# Design review: a minibinder against peptidylprolyl isomerase

The target was peptidylprolyl isomerase.

Target sequence: MGVKKVITKPGKGGTPRKGDTVVMHYTGRLENGNKFDSSRDRNQPFETPIGVGRVIRGWDDGILGLGDDPAMQIGEHATLTITSDYGYGERGAGGVIPGGATLIFDVELIDIKRLGGEDPPKKEEL

Starting minibinder sequence: EELREVDDEELLRLAEEVFEEMRRRGLEFKTMSQAFAEFKRRMRERGVKVTDQDFFHALAAAAR

This is the structural model for those sequences.
Amino acid sequence: MGVKKVITKPGKGGTPRKGDTVVMHYTGRLENGNKFDSSRDRNQPFETPIGVGRVIRGWDDGILGLGDDPAMQIGEHATLTITSDYGYGERGAGGVIPGGATLIFDVELIDIKRLGGEDPPKKEEL
Amino acid sequence: EELREVDDEELLRLAEEVFEEMRRRGLEFKTMSQAFAEFKRRMRERGVKVTDQDFFHALAAAAR
């Protein structure tokens, strides 16, 4: 309960640690199949620090492997099924996600930016 | 542009104000991209630069 991960394509790379920034593609759907978001539709990977409450708990726990499921590896594709208590709760989100919704994310871990292994961006934008 | 970045405490405080405004106005969206665009516009009105990560952070915090 909470979050369940099913690997759909195995990865070969390393795994994230708490505080790392993960670079992800994802497609989020409600249980009825309605897509509410996708980084692929924007052709733009999503980056977030992981394990620090900057995304819903189902992402933090599912990507880091804090339950029964293993952490994601770079290159891995997986389906995360997230019950509302690890998602957006009874309140829902932003006029988009209804309250109580179970969320189904197809995710891909593209890369990891290791906390403390890379300096914060100091370079000028190109 | 004269937009500023804010720390997490200020982000979450301002985001709650914006979410409440959006709720009061009865705004609904088909996608998270549309919701983020409206959130970003309202934060820009406050002089604040936000990223998509800031938006999802604020949503996750509101859900807890």

Every structure and binding outcome described here was predicted by computation, and none was measured.

## Round 1: F56W

The binder's Phe56, in helix 3, rested against the target's Phe46. With tryptophan there, computed binding went down, and the starting design remained the incumbent. Trp56 kept that contact and reached target Asp37, but binder Met32 lost target Tyr88 and binder Ala60 lost target Ile56. The larger ring probably unseated other parts of the interface.

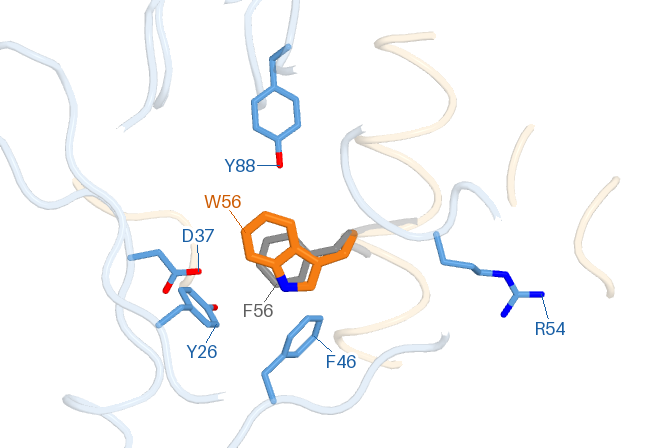
F56W near target Tyr26, Asp37, Phe46 and Tyr88, with the old side chain gray, the new one orange and target residues blue. Throughout, dashed lines are the polar contacts of just the one model drawn; the text follows the consensus of the predictions, so the two can differ.

## Round 2: M32W + S33W

In binder helix 2, Met32 touched the target's Asp37, Tyr88, Val96 and Ile97 and shared a backbone hydrogen bond with its Phe36. Neighboring Ser33 hydrogen-bonded to target Arg42. Making both tryptophan sent computed binding sharply down. Trp32 retained only the backbone bond and Asp37, while Trp33 leaned on Arg42 without bonding. Lost hydrophobic packing was a likely cause, though either change could have contributed.

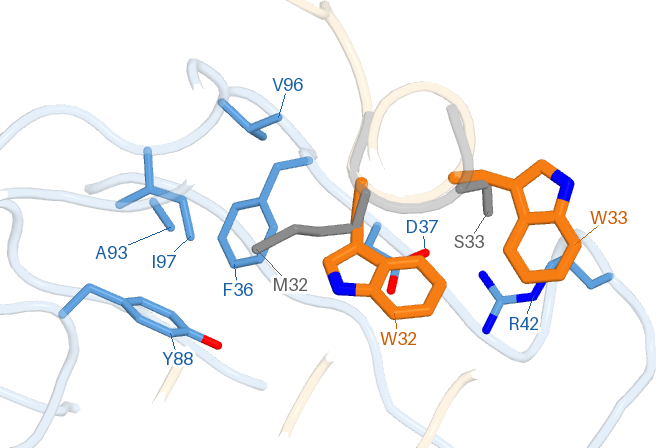
M32W + S33W with target Phe36, Asp37, Arg42, Tyr88, Val96 and Ile97.

## Round 3: R64K

Lysine replaced the binder's terminal Arg64, which only grazed target Gly53. Computed binding held about level, and the incumbent stayed. Lys64 found no lasting partner, and binder Gln53 traded hydrogen bonds to target Thr48 and Arg54 for one to the Glu47 backbone. The terminal side chain seemed to contribute little in this design.

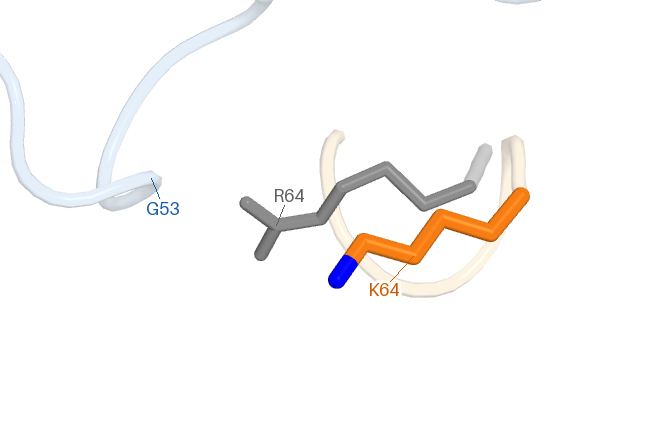
R64K beside target Gly53.

## Round 4: M32K

This change put a charge at binder Met32, whose side chain lay against target Asp37, Tyr88, Val96 and Ile97. Computed binding dropped, so methionine stayed. Lys32 kept Asp37 and the backbone bond to target Phe36, but left the hydrophobic residues and sat near the target's positive Arg42. Charge repulsion and the cost of burying an amine plausibly outweighed lysine's resemblance to methionine in shape.

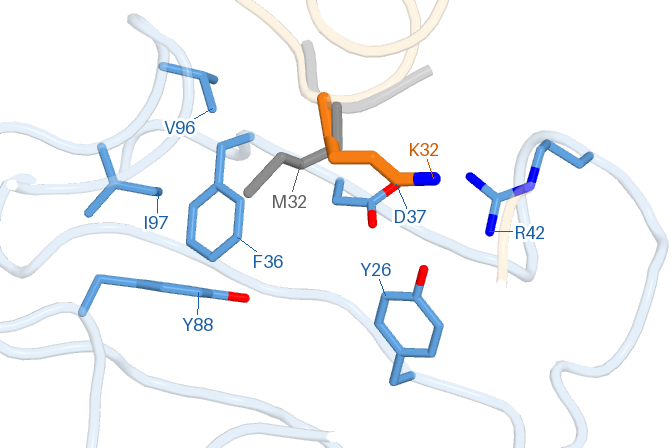
M32K among target Phe36, Asp37, Arg42, Tyr88, Val96 and Ile97.

## Round 5: K30W + A35I

The binder's loop residue Lys30 brushed target Phe36 and Val96, and its Ala35, in helix 2, brushed target Gly94 and Val96. Enlarging both left computed binding essentially unchanged, and neither change was kept. Ile35 settled against Gly94 and Val96, whereas Trp30 hardly engaged. Binder Phe29 lost its hold on target Gly95 and Val96, so gains and losses may have cancelled.

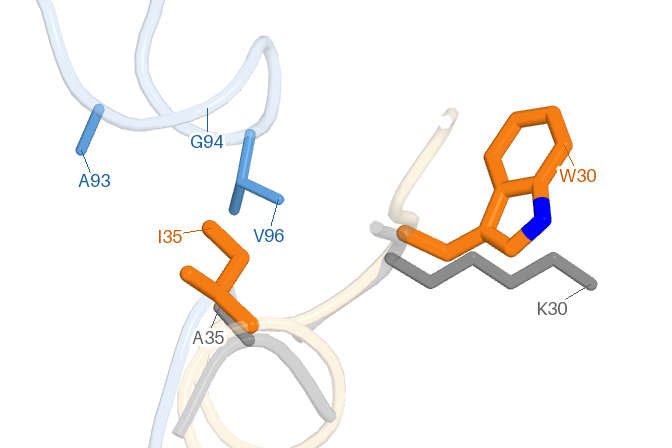
K30W + A35I with target Ala93, Gly94 and Val96.

## Round 6: E28Q + L59Y

Glu28, in the binder's loop, skimmed target Gly95, while Leu59 in helix 3 lay against target Tyr88 and Ala93. Computed binding fell steeply, and the pair was discarded. Gln28 made fuller contact with Gly95, and Tyr59 added packing and a hydrogen bond to the backbone of target Gly94. Binder Met32, however, lost target Ile97. That disturbance may have mattered more than the additions, but the two changes were not separated.

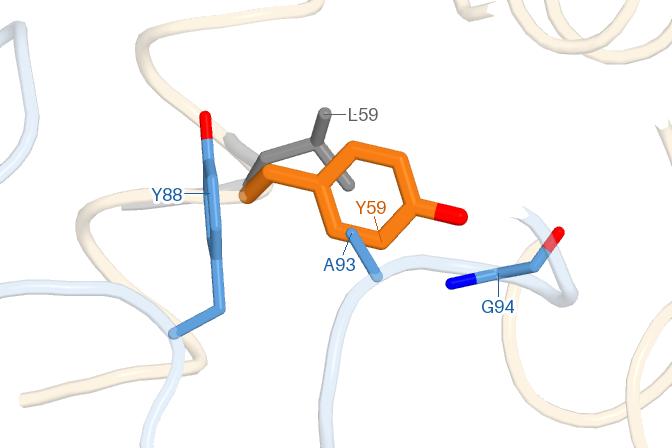
L59Y beside target Tyr88, Ala93 and Gly94.

## Round 7: H57F

His57, in binder helix 3, lay against target Arg54, and their backbones shared a hydrogen bond. Computed binding went up with phenylalanine, and this design became the incumbent. Phe57 kept the packing, although the hydrogen bond disappeared. The contacts alone did not explain the gain; a nonpolar ring may have suited the arginine's hydrocarbon stretch or its flat, charged end.

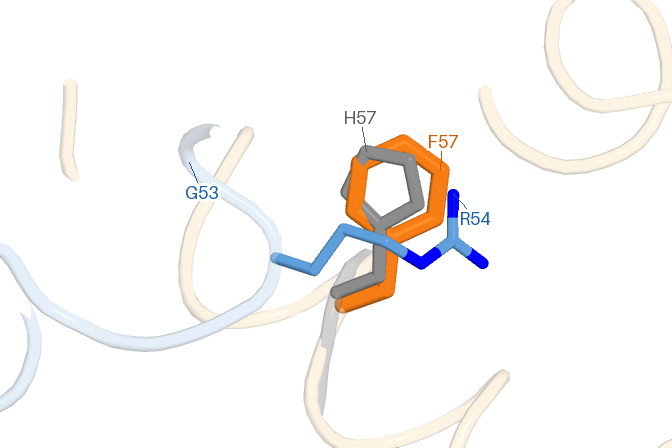
H57F beside target Gly53 and Arg54.

## Round 8: M32Y

In the new incumbent, binder Met32 touched target Phe36, Asp37, Tyr88, Val96 and Ile97. Tyrosine drove computed binding far down and was rejected. Tyr32 preserved all those contacts and added a hydrogen bond to Tyr88, so nothing in the contacts accounted for the loss. Perhaps a rigid ring with a polar tip fitted less comfortably than flexible methionine.

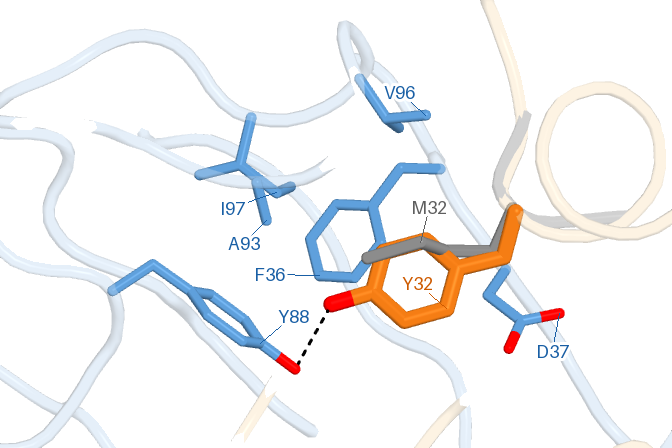
M32Y among target Phe36, Asp37, Tyr88, Val96 and Ile97.

## Round 9: M32L + Q53S

Leucine replaced binder Met32 in its largely hydrophobic site, and serine replaced Gln53 of helix 3, which hydrogen-bonded to the backbone of target Glu47. Computed binding declined, leaving the incumbent in place. Leu32 no longer touched target Tyr88 or Ile97, and Ser53 made only glancing contacts. Both replacements probably lacked reach, though their shares of the loss were unknown.

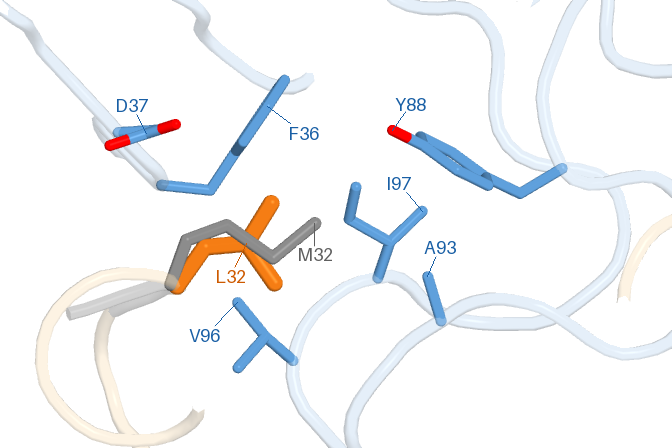
M32L with target Phe36, Asp37, Tyr88, Val96 and Ile97.

## Round 10: R23P + F57Y

Arg23, in binder helix 1, had no stable target contact, while binder Phe57 rested on target Arg54. The pair lowered computed binding and was dropped. Tyr57 still met Arg54 and Pro23 stayed clear of the target, but binder Phe29 and Arg64 lost hydrogen bonds to the target's backbone. Proline may have distorted its helix, although a cost from the tyrosine hydroxyl could not be excluded.

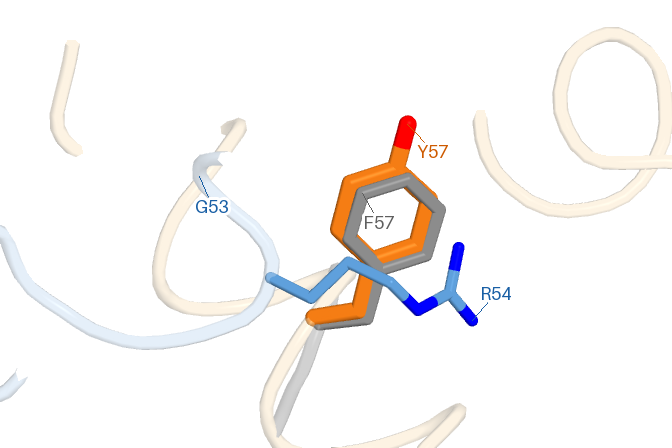
F57Y beside target Gly53 and Arg54.

## Round 11: L59Y + A62I

In the incumbent's helix 3, Leu59 touched target Ala93, and Ala62 just reached target Arg91. Computed binding went down by a wide margin, and neither change survived. Tyr59 again bonded to the backbone of target Gly94, Ile62 pressed on Arg91, and binder Met32 lost target Tyr88. Both Tyr59 designs thus disturbed Met32, suggesting crowding, although L59Y was never tested alone.

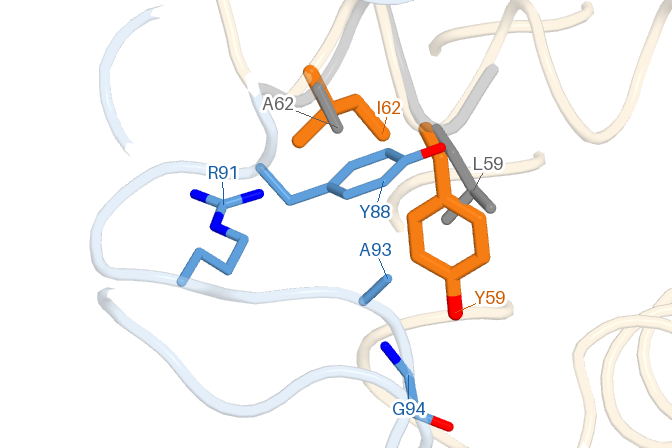
L59Y + A62I with target Tyr88, Arg91, Ala93 and Gly94.

## Round 12: A60W

The small Ala60 of binder helix 3 sat against target Val55 and Ile56. Tryptophan brought a large fall in computed binding, so alanine remained. Trp60 kept both contacts and added target Gly53, but binder Met32 lost target Tyr88, and binder Phe29 and Arg64 lost hydrogen bonds. The bulky ring likely shifted the binder away from a close fit.

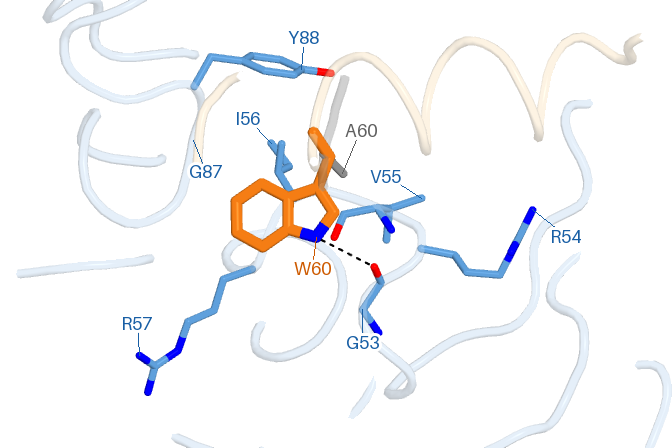
A60W among target Gly53, Val55, Ile56 and Tyr88.

## Round 13: L27S + T31V

These binder loop residues lay at the interface's edge, Leu27 grazing target Gly94 and Gly95, and Thr31 grazing target Phe36 and Val96. Computed binding scarcely moved, and the incumbent was retained. Val31 made firmer contact with Phe36, while Ser27 only skimmed Gly95. Both positions appeared tolerant, unless opposing effects had cancelled.

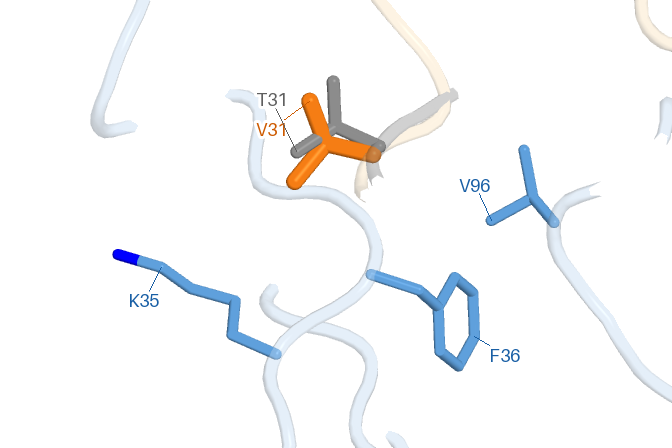
T31V beside target Lys35, Phe36 and Val96.

## Round 14: F56L

Binder Phe56, which lay against target Phe46, became the smaller leucine. Computed binding stayed about the same, and the change was not adopted. Leu56 held the same contact, with nothing gained or lost elsewhere. Together with round 1, this suggested that a moderately sized hydrophobic group sufficed and that aromaticity was optional.

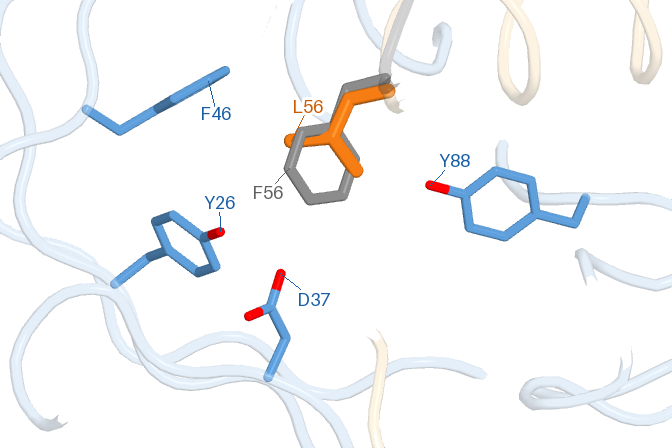
F56L with target Tyr26, Asp37, Phe46 and Tyr88.

## Round 15: A63L

Ala63, at the end of binder helix 3, touched target Tyr88. With leucine, computed binding went down, and alanine was kept. Leu63 still met Tyr88, but the binder's Met32, Ala60 and Arg64 lost interactions with target Phe36, Ile56 and Val55, respectively. As at position 60, extra bulk seemed to prevent close seating.

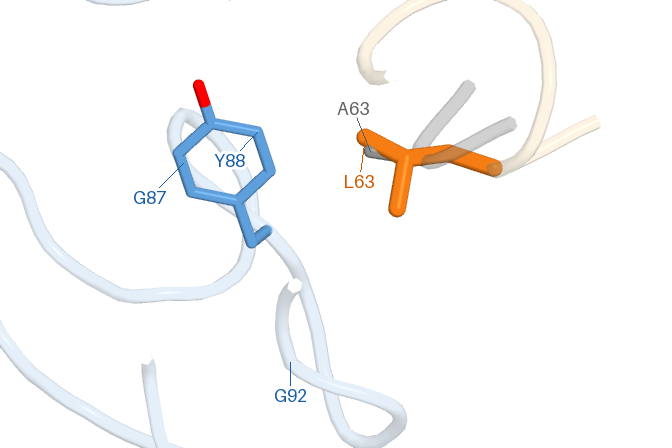
A63L beside target Gly87, Tyr88 and Gly92.

## Round 16: F57E + A62Q

Polar side chains replaced binder Phe57, which rested on target Arg54, and binder Ala62, which grazed target Arg91. Computed binding dropped heavily, and the incumbent stood. Yet Glu57 formed a salt bridge and a backbone hydrogen bond with Arg54, and Gln62 lay against Arg91. These gains left the result unexplained. Stripping water from either polar group may have cost more than its new contacts returned.

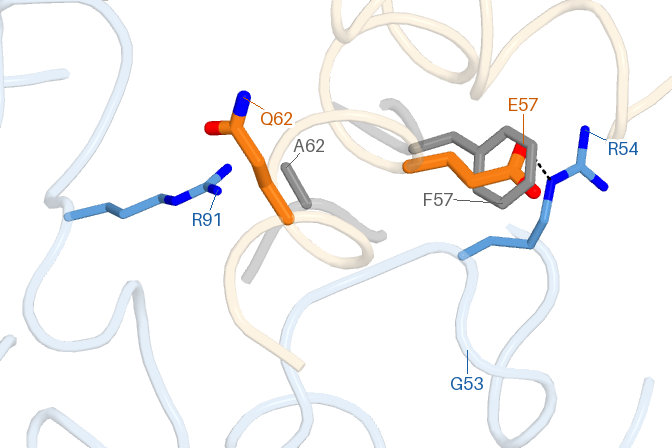
F57E + A62Q with target Gly53, Arg54 and Arg91.

## Round 17: F29T

The binder's loop residue Phe29 covered target Gly94, Gly95 and Val96 and shared a backbone hydrogen bond with Gly95. Threonine took computed binding far down and was set aside. Thr29 made only a hydrogen bond to the Gly94 backbone. Glycines leave their backbone accessible to a flat ring, and a small polar side chain probably could not replace that coverage.

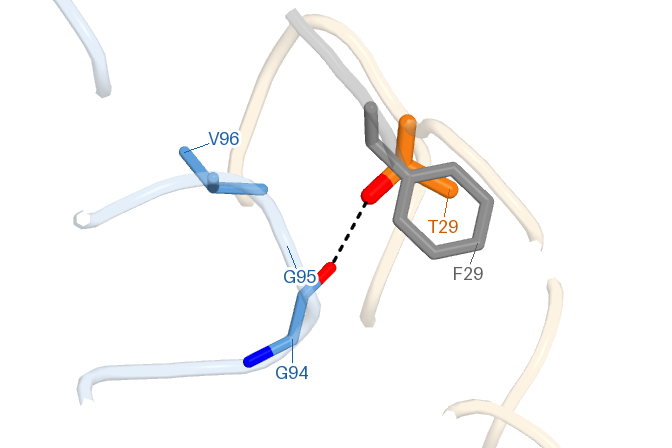
F29T beside target Gly94, Gly95 and Val96.

## Round 18: M32H + A60V

Binder Met32 spanned target Phe36, Asp37, Tyr88, Val96 and Ile97, while binder Ala60 met target Val55 and Ile56. Computed binding fell sharply, and both changes were rejected. His32 hydrogen-bonded to Asp37 and kept its backbone bond to Phe36, but gave up the hydrophobic packing. Val60 retained alanine's partners. The loss at position 32 was a plausible cause, though valine's added bulk may also have hurt.

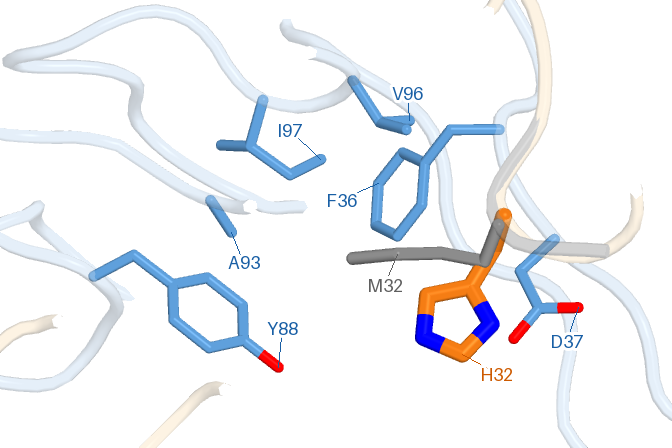
M32H among target Phe36, Asp37, Tyr88, Val96 and Ile97.

## Round 19: R42F + D52A

The binder's own Arg42, in helix 2, had no persistent target contact, and its Asp52, in helix 3, only brushed target Phe46. Computed binding rose, making this design the incumbent. Neither new side chain steadily touched the target, but the backbone of binder Ala62 gained a hydrogen bond to target Arg91. The benefit was probably indirect, perhaps through helix stability or packing within the binder, and could not be assigned to either change.

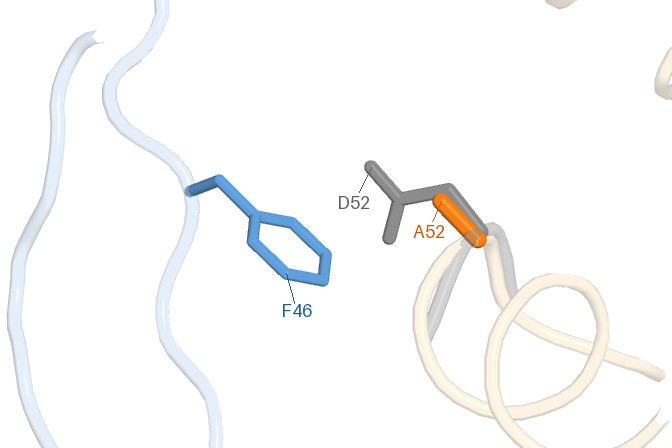
D52A near target Phe46.

## The resulting design

The best design carried R42F + D52A + H57F. Its computed binding was far above that of the start, and its interface was predicted with confidence.

Final sequence: EELREVDDEELLRLAEEVFEEMRRRGLEFKTMSQAFAEFKRFMRERGVKVTAQDFFFALAAAAR

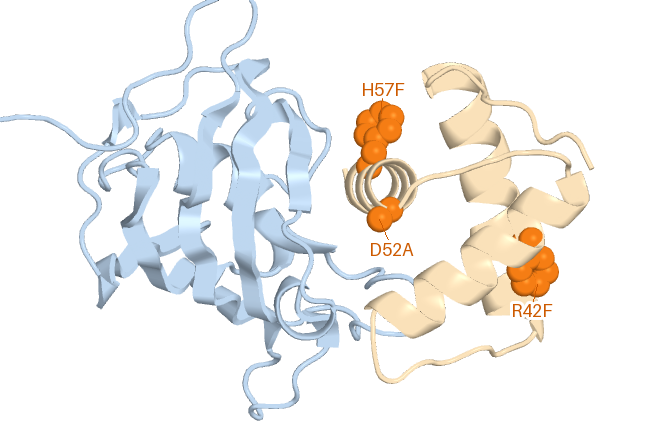
The whole final complex, with the target pale blue, the binder pale orange and side chains that differ from the start as orange spheres.

## What the target wanted from a binder

The predictions favored flexible, nonpolar methionine at binder position 32, reaching target Phe36, Tyr88, Val96 and Ile97; every design that replaced it had lower computed binding. They also favored phenylalanine at binder position 29, over target Gly94 to Val96, and at position 57, against target Arg54.

Elsewhere in binder helix 3, they favored phenylalanine or leucine at 56, leucine at 59 on the evidence of paired changes, and alanine at the closely fitted positions 60 and 63. Binder Phe42 and Ala52 were supported only as a pair. Around this core, the final model placed salt bridges from binder Asp8, Glu16 and Arg64 to target Arg54, Arg91 and Asp60, and hydrogen bonds from binder Ser33 and Gln53 to target Arg42 and Glu47, respectively. Their individual value was not established.

The predictions argued against tryptophan at binder position 56, bulk at 60 or 63, and trading hydrophobic coverage for polar contacts. An added hydrogen bond or salt bridge often accompanied lower computed binding, so preserving the fit of the whole interface appeared to matter more than gaining a contact.